Client: This site on FlgA, the flagellar basal body P-ring formation protein from Ignavibacteriota, mixes greasy side chains with charges of both signs. How can a nanobody cover the former while compensating the latter for the water they lose?

The target is: MICLLSILIGFFTVQNNSLDLQLKKHLNAQFSDYAKYEYQIVQAPRSYSRIEINSEKKSRLSKNYLYVPVKIYDSKKILSLSLLTLRVKLYKKVMVATKDISRSEILNTAFFEEKLDDVSMYEGRTVSSENDLRNLRSRVLIKSGSILTVDAIEPVPVIFKGDKVTLHTGKTGVDVAVDVIARQDGCVGDVISVYSSGSKLFKGKIIDKTTIKLVE

The starting nanobody is: EVQLVESGGGVVQPGGSLRLSCAASGFSFILYNMYWYRQAAGIERELIASITNDGRTKYVDSVKGRFTISRDNSENTMYLQMNSLRAEDTGLYYCTADLWRPSRSDDDDDHDYWGQGTLVTVSS

Predicted structure:
């Protein structure tokens, strides 16, 4: 229902000029890393004659809610500490898929368009054109129209299932090397299963595209 | 080729400040958790601060409130702001990187990539 919003807009422009100016100054500083922001006061102290932002305390952001410490004064100028609750939209450049991208498909910047969008619910997990997308593949199906997040992507493996690699079984200086076959895709640092020709399974930590180190 | 290059170390008086930087290249920075380790002479290196790929931070108690880890994903760089430095903060500071893995648990000292370190000396 829009009636309440209409009343607040009219009242807001007359009664809240000082608070609005204080909020704009505060939010411009708090959200300087965003292209733009929007806010709506969703909870405020009920009764006061004067309200000021408490610049001695930091506002706390929790997803799309910002809790702003304030000082309020009653008609006798007695100070109380309270909060404003704002609902915010915080805008940054994001990458939006222009097609469905299959699981394990190598990413191409041409699959995305750059868009300015509200990222307040993404907690820093969105990707922009400024991020390096080279040598990445999808971790899941990425639907057309969705915002690219770090959760949906992974590096292209350096070792693929079926690759022949060298397993090193000892420390530097005393080392036994065995040719093995990878059972899993993996990136540097992954522990994968491998097997020797016609024999046992081993686990190895990936060092580079040809080398793994035995893990007990 | 993967590189982690630390800078910003130096000699500083107790109570002073330094800002360390770690420039990363050769991997997709946004997918990696980043870490600072410290090694004093004759002591095992210790994890002192971490920042996840999405910006969540953790600190050991000895540096909480004095050190701040941060990252700039557009510049592929991690930082460590060190304030209120003490003599016991002297050591070699290493930048490390580990690929974020949903269910993988690994040792603290077994990260994917390690820098060569930058020396911090706190002396009066």
């Amino acid at each position: 229902m829009i009636c309440l919003l209409s009343i607040l807009i009219g009242f807001f422009t007359v009664q809240n000029n000082s608070l609005d100016l204080q909020l704009k100054k505060h939010l411009n500083a708090q959200f300087s890393d965003y292209a733009k922001y929007e806010y709506q006061i969703v909870q405020a102290p009920r009764s006061y004659s004067r309200i000021e932002i408490n610049s001695e305390k930091k506002s706390r952001l929790s997803k799309n809610y910002l809790y702003v410490p304030v000082k309020i004064y009653d008609s006798k100028k007695i100070l109380s500490l309270s909060l404003l609750t704002l609902r915010v939209k915080l805008y940054k450049k994001v990458m939006v898929a222009t097609k469905d991208i299959s699981r394990s498909e190598i990413l191409n910047t041409a699959f995305f368009e750059e868009k300015l969008d509200d990222v307040s619910m993404y907690e820093g997990r969105t990707v922009s054109s400024e991020n390096d997308l080279r040598n990445l593949r999808s971790r899941v199906l990425i639907k057309s129209g969705s915002i690219l997040t770090v959760d949906a992507i992974e590096p292209v493996p350096v070792i693929f299932k079926g690759d022949k690699v060298t397993l090193h079984t000892g420390k530097t200086g005393v080392d036994v090397a065995v040719d093995v076959i990878a059972r899993q895709d993996g990136c540097v640092g992954d522990v994968i299963s491998v097997y020797s020709s016609g024999s046992k399974l081993f686990k190895g930590k990936i060092i580079d595209k040809t080398t793994i180190k035995l893990v007990e | 080729e993967v590189q982690l290059v630390e800078s910003g170390g130096g000699v500083v008086q107790p109570g002073g400040s330094l800002r360390l930087s770690c420039a990363a290249s050769g991997f997709s920075f946004i997918l990696y958790n980043m870490y600072w380790y410290r090694q004093a002479a004759g002591i095992e290196r210790e994890l002192i601060a971490s920042i996840t790929n999405d910006g969540r931070t953790k600190y050991v108690d000895s540096v909480k409130g004095r050190f701040t880890i941060s990252r700039d994903n557009s510049e592929n760089t991690m930082y460590l702001q060190m304030n209120s430095l003490r003599a016991e903060d002297t050591g070699l500071y290493y930048c490390t990187a580990d690929l974020w893995r949903p269910s993988r648990s690994d040792d603290d000292d077994d990260h994917d990539y390690w820098g060569q370190g930058t020396l911090v000396t706190v002396s009066s």

Consultant: Every structure and outcome here is computed, so treat each as plausible but unmeasured. Numbering runs sequentially along each chain, without an antibody scheme.

In the nanobody's CDR1 loop, I30 rests against target V127, N131 and V150, and L31 against target V150, I153, E154 and P155. In CDR2, D54 forms a salt bridge with target R125. In CDR3, R101 and D110 pair with target D190 and K205, respectively. Each candidate is built from and compared with the baseline, the best design so far.

Client: What do D54G, D110L and Y113F do together?

Consultant: They are expected to hurt. The salt bridges to target R125 and K205 disappear, as does a backbone hydrogen bond to K205, and F113 only grazes target V188, where tyrosine packed. Losing charge pairs is a plausible cause, though no substitution is isolated.

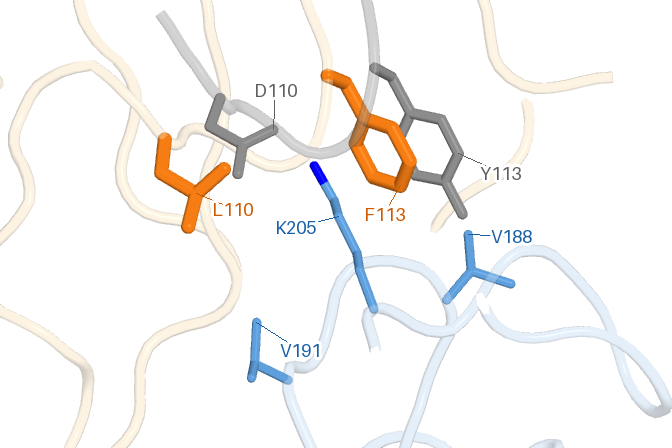
D110L and Y113F near target V188, V191 and K205, with old side chains gray, new ones orange and target residues blue. The close-ups each come from a single predicted structure, whose polar contacts are dashed; the text counts only contacts that most of the models share.

Client: How about I30W, D110G and Y113K?

Consultant: This candidate is predicted to bind worse. Tryptophan reaches target D132 and L136 but leaves V150, while nanobody positions 110 and 113 release target K205 and V188. The pose shifts, and the nanobody's L31 loses target E154 and P155. Either loop could be responsible.

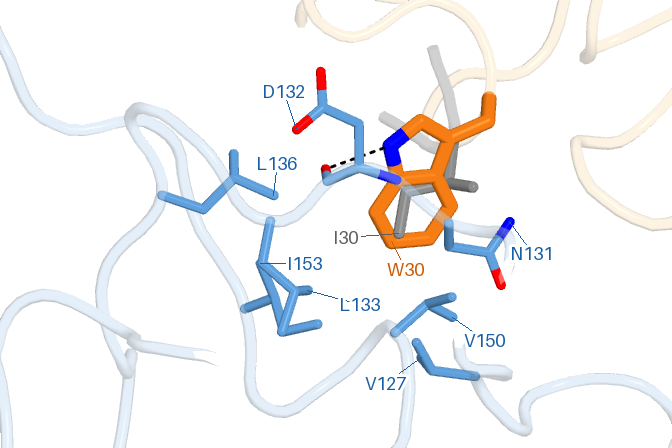
I30W among target V127, N131, D132, L136 and V150.

Client: And S28W, N53E and R104I?

Consultant: The trio is far inferior by the score, with no reliable placement on the target. The nanobody's S28 had touched target L136 and hydrogen-bonded to the R134 backbone, whereas N53 and R104 made only glancing contacts. Tryptophan may crowd serine's spot, but the effects cannot be separated.

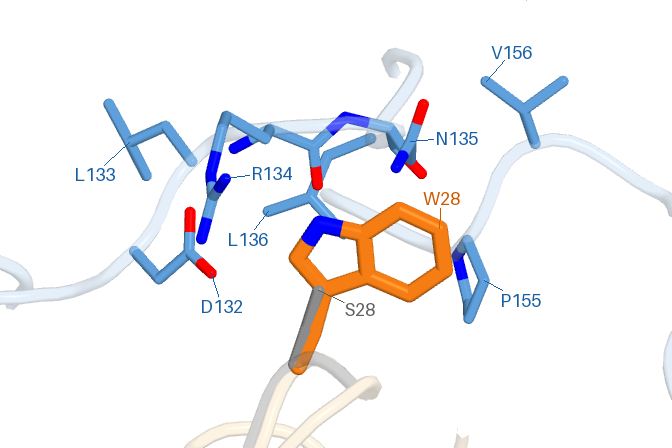
S28W overlaid on the baseline pose, near target R134, N135 and L136.

Client: What happens with R101Y alone?

Consultant: Predicted binding is much worse, and the complex becomes uncertain. Arginine supplied a salt bridge to target D190 and a hydrogen bond to the V188 backbone. Neutral tyrosine cannot form that bridge, which suggests the positive charge matters.

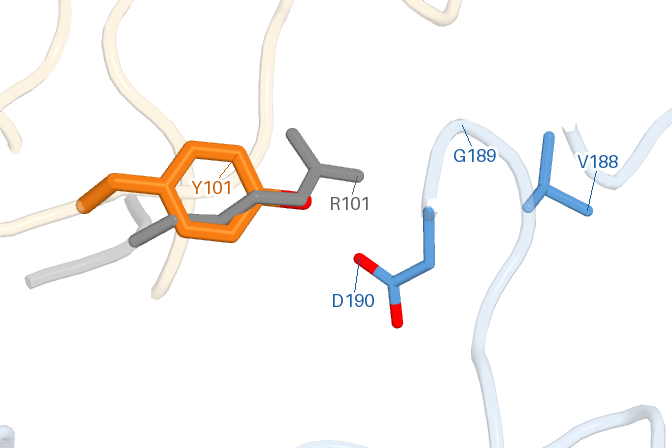
R101Y overlaid on the baseline pose, beside target V188, G189 and D190.

Client: What about R104Q?

Consultant: It is about level by the score, so the baseline stays. This arginine only brushed target D190 and V191, and glutamine makes no lasting contact. In this design there seems little to lose.

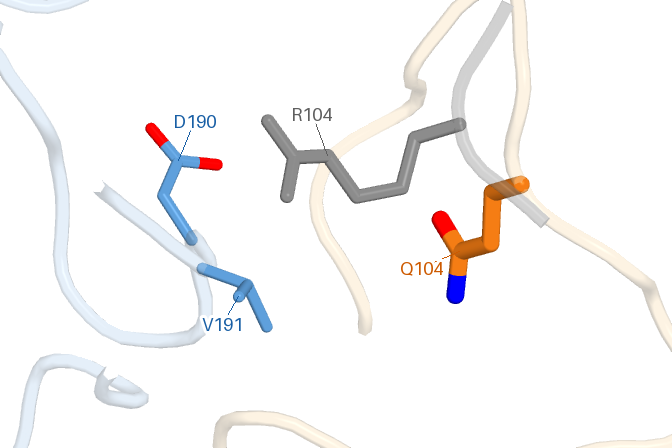
R104Q near target D190 and V191.

Client: How does L31Y fare?

Consultant: It is expected to hurt badly, leaving no trustworthy pose. Leucine lay against target V150, I153, E154 and P155, a mostly nonpolar surface that may not accommodate a larger, rigid ring tipped with a hydroxyl.

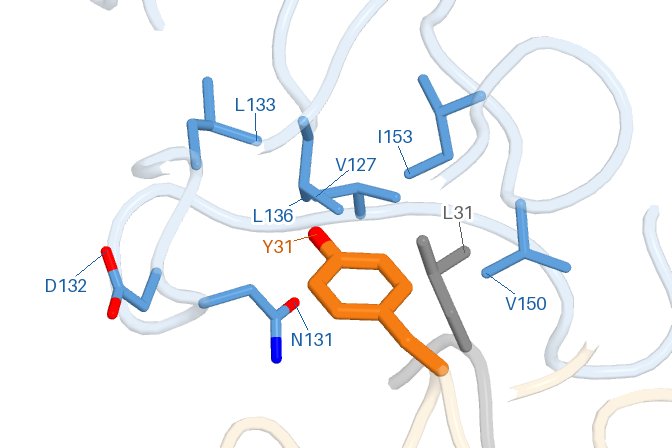
L31Y with target V127, N131, L136, V150 and I153.

Client: And I30K with L31M?

Consultant: The pair is predicted to bind far worse, and its placement is unresolved. Both original side chains covered nonpolar surface around target V150. Burying lysine's charge there is probably costly, although methionine may contribute too.

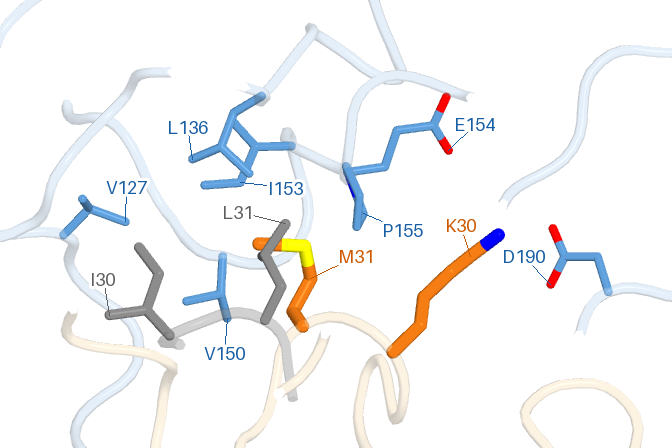
I30K and L31M near target V127, V150, I153 and P155.

Client: What does I30F do?

Consultant: It is predicted to bind better and becomes the baseline. Phenylalanine keeps isoleucine's contacts with target V127, N131 and V150 and adds L136 and I153. The nanobody's L31 also gains target L136. Fuller hydrophobic packing apparently outweighs the losses, which include framework contacts with target E130 and N131.

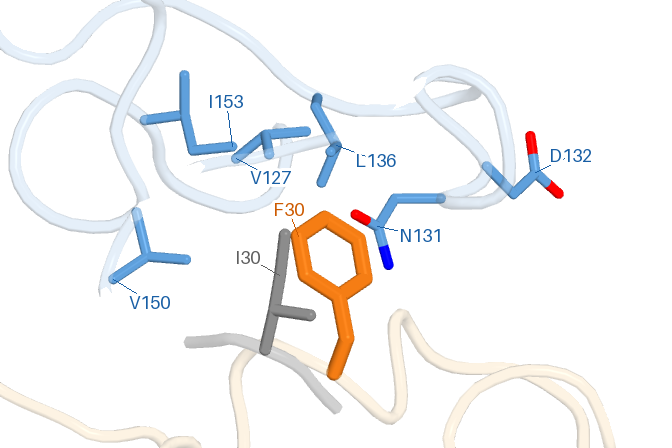
I30F among target V127, N131, L136, V150 and I153.

Client: What about F30G, N53W and R101H?

Consultant: This candidate is far inferior by the score and yields no dependable complex. Glycine removes the ring from the hydrophobic patch, mostly neutral histidine is a poor partner for target D190, and tryptophan adds bulk where asparagine skimmed target R125 and V150. Any of these could contribute.

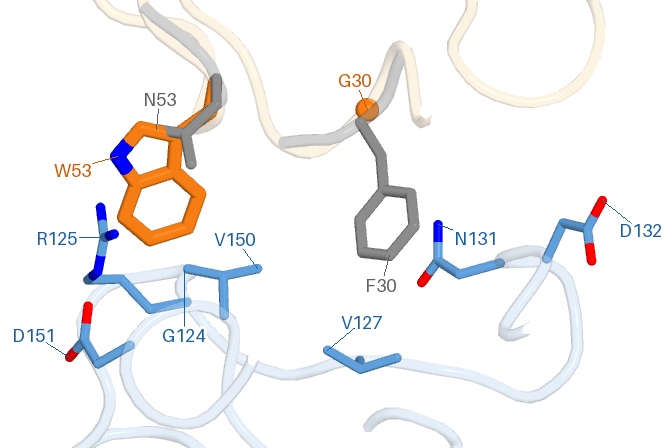
F30G and N53W overlaid on the baseline pose, near target R125, V127, N131 and V150.

Client: How do D54N and S103G fare?

Consultant: They are expected to help, and both carry forward. Asparagine trades the salt bridge with target R125 for hydrogen bonds to R125 and the E123 backbone, plus packing against G124 and R125. Unlike aspartate, its amide can donate hydrogen bonds, which may suit this loop. The nanobody's R101 meanwhile loses its bond to target V188. Position 103 has no stable contact either way, but glycine could affect CDR3's shape, so the credit stays with the pair.

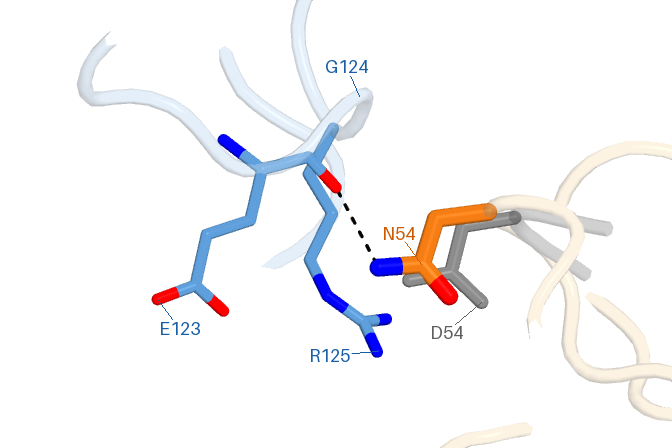
D54N beside target E123, G124 and R125.

Client: And S28G, Y32S and R101Y?

Consultant: They are predicted to bind much worse, with no credible pose. The nanobody's S28 and Y32 were only marginally in contact, while R101 paired with target D190. Since R101Y was damaging alone, it is the likeliest cause.

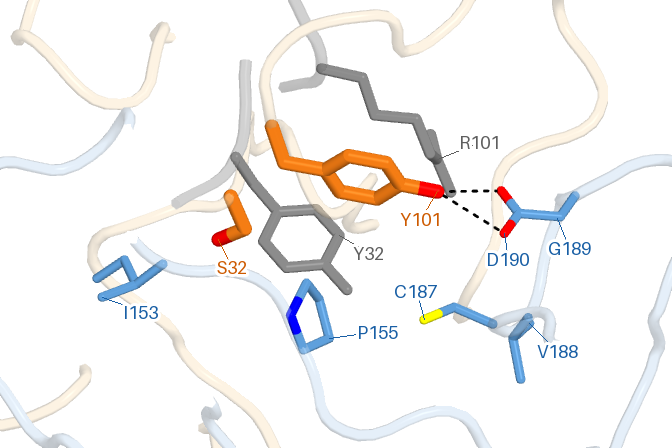
R101Y and Y32S near target P155, V188 and D190.

Client: What comes of F30L, N54D and D106E?

Consultant: The combination is expected to hurt greatly. Leucine touches target V127, N131 and V150 but misses L136 and I153. Aspartate gives up asparagine's hydrogen bonds without recovering the salt bridge, and the nanobody's W100 loses target R125 and V150. Position 106 stays out of contact. Weakening neighbouring patches together may explain the drop.

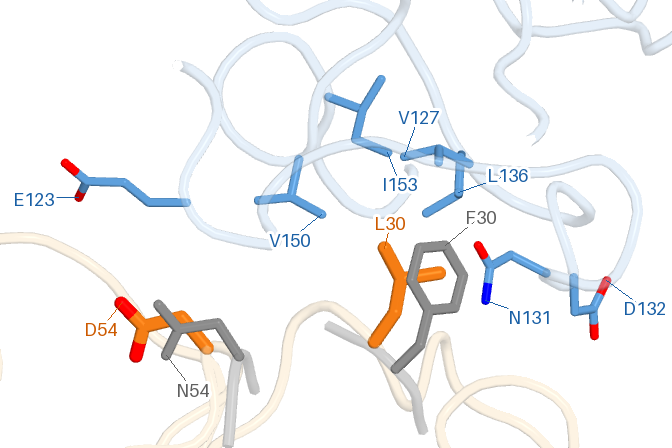
F30L and N54D with target E123, V127, L136, V150 and I153.

Client: What about F29L with F30L?

Consultant: That is inferior by the score. Nanobody position 29 has no persistent target contact before or after, and L30 again falls short of target L136 and I153. Its neighbour L31 also loses target L136. Reduced packing fits the result, though F29L might disturb the loop internally.

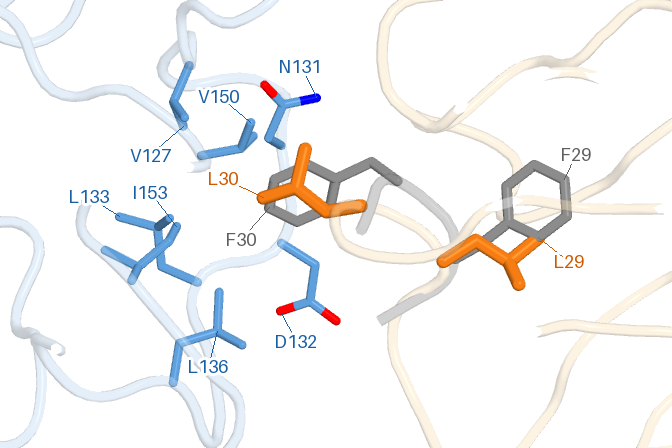
F29L and F30L near target V127, N131, L136 and I153.

Client: And M34F, D98S and D106E?

Consultant: This candidate is superior by the score and becomes the baseline. None of these positions holds a target contact before or after, so direct contacts do not explain it. Elsewhere, the nanobody's R104 gains packing against target G189 and a hydrogen bond to the V188 backbone, while its R101 approaches the like-charged target R139. An indirect adjustment of CDR3 is possible.

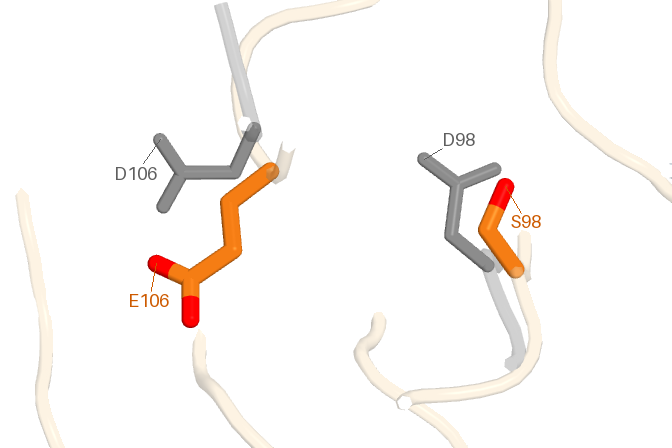
D98S and D106E, with no target residue close enough to draw.

Client: What do F30L and N54D do on this baseline?

Consultant: They are predicted to worsen binding. Leucine retains target N131 and V150 but loses V127, L136 and I153. Aspartate drops the hydrogen bond to the target's E123 backbone, and the nanobody's W100 again loses target R125 and V150. Both substitutions plausibly cost something.

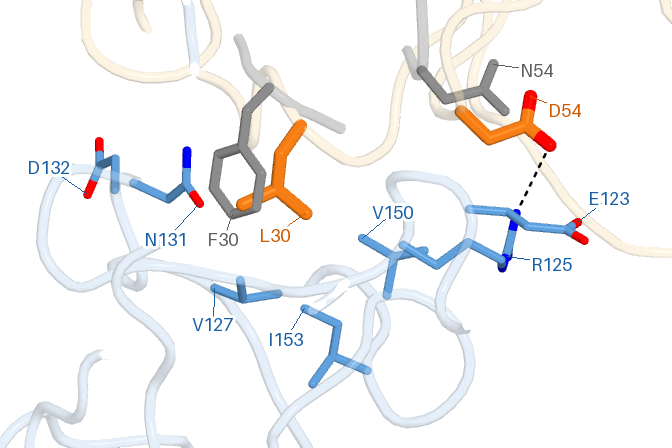
F30L and N54D near target E123, R125, V127 and V150.

Client: How about F30V?

Consultant: It is expected to hurt severely, and no convincing pose emerges. The ring spanned target V127, N131, L136, V150 and I153. Valine is also hydrophobic but probably too short to bridge them.

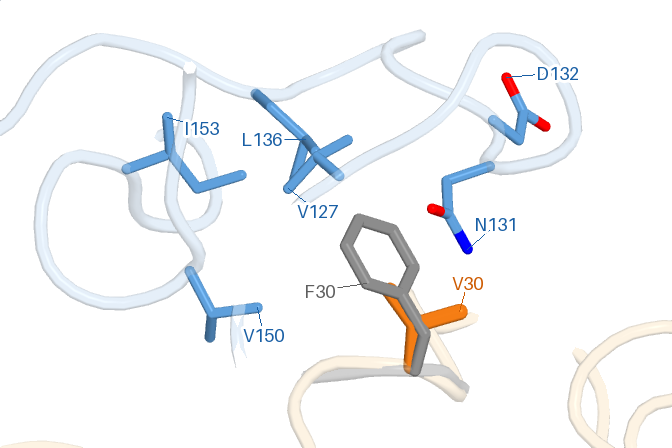
F30V overlaid on the baseline pose, among target V127, L136, V150 and I153.

Client: And L31D, R101H and D108Y?

Consultant: They are far inferior by the score, with the binding geometry left uncertain. Leucine covered target L136, V150, I153 and P155, arginine paired with target E154 and D190, and aspartate with target K205. Putting charge on a greasy surface while removing it from salt bridges is probably unfavorable on both counts.

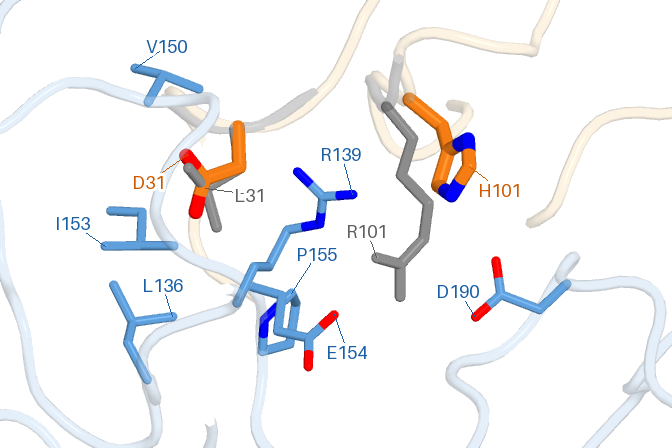
L31D and R101H overlaid on the baseline pose, near target I153, E154, P155 and D190.

Client: What does F30R do?

Consultant: It is predicted to bind far worse. Of phenylalanine's contacts, only a faint touch on target N131 survives. The pose moves, separating the nanobody's L31 from target I153 and P155 and breaking the bond from its N54 to target E123. Arginine has length, but its charge seems ill suited to this patch.

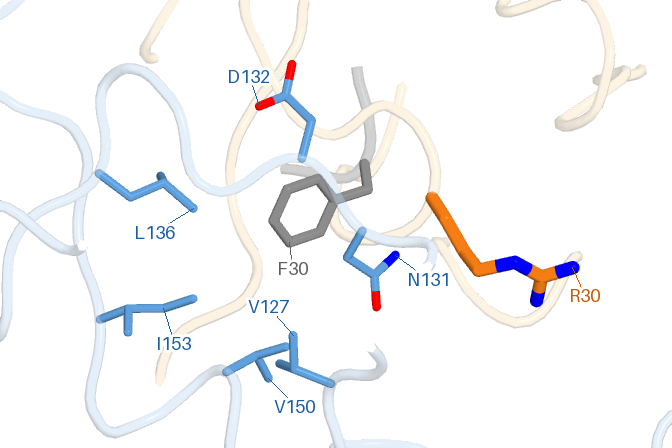
F30R with target V127, N131, L136, V150 and I153.

Client: Which design is best overall?

Consultant: The one carrying I30F, M34F, D54N, D98S, S103G and D106E. It is far superior to the start by the score, and its interface is modelled with confidence.

Its sequence is: EVQLVESGGGVVQPGGSLRLSCAASGFSFFLYNFYWYRQAAGIERELIASITNNGRTKYVDSVKGRFTISRDNSENTMYLQMNSLRAEDTGLYYCTASLWRPGRSEDDDDHDYWGQGTLVTVSS

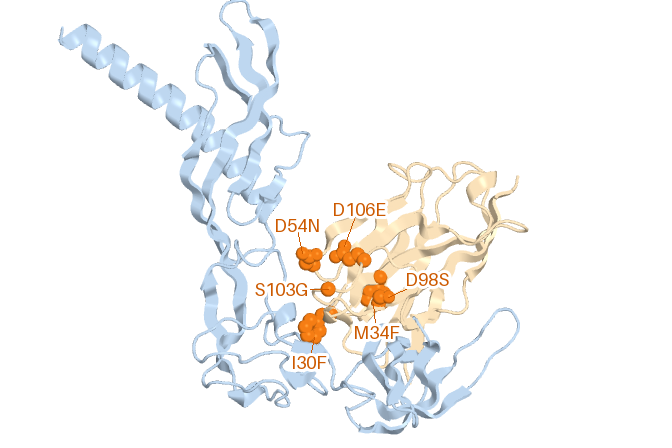
The whole final complex, with the target pale blue, the nanobody pale orange and side chains that differ from the start as orange spheres.

Client: So what does this target want from a binder?

Consultant: The predictions favor a hydrophobic pair in CDR1: phenylalanine at 30, spanning target V127, L136, V150 and I153, and leucine at 31, extending to target P155. At nanobody position 54 they favor asparagine against the target's E123 to R125 loop, although that substitution is never isolated.

In CDR3, they favor arginine at 101, facing target E154 and D190. The final model also pairs the nanobody's D108 and D110 with target K205, and its R104 with target D190, while its L99, W100, D112 and Y113 add packing. How much each of these contributes is less certain.

The predictions argue against small or charged residues at 30 and tyrosine at 31 or 101. More tentatively, because the evidence comes from combined substitutions, they disfavor leucine or tryptophan at 30, charge at 31, histidine at 101 and removing the acids that face target K205.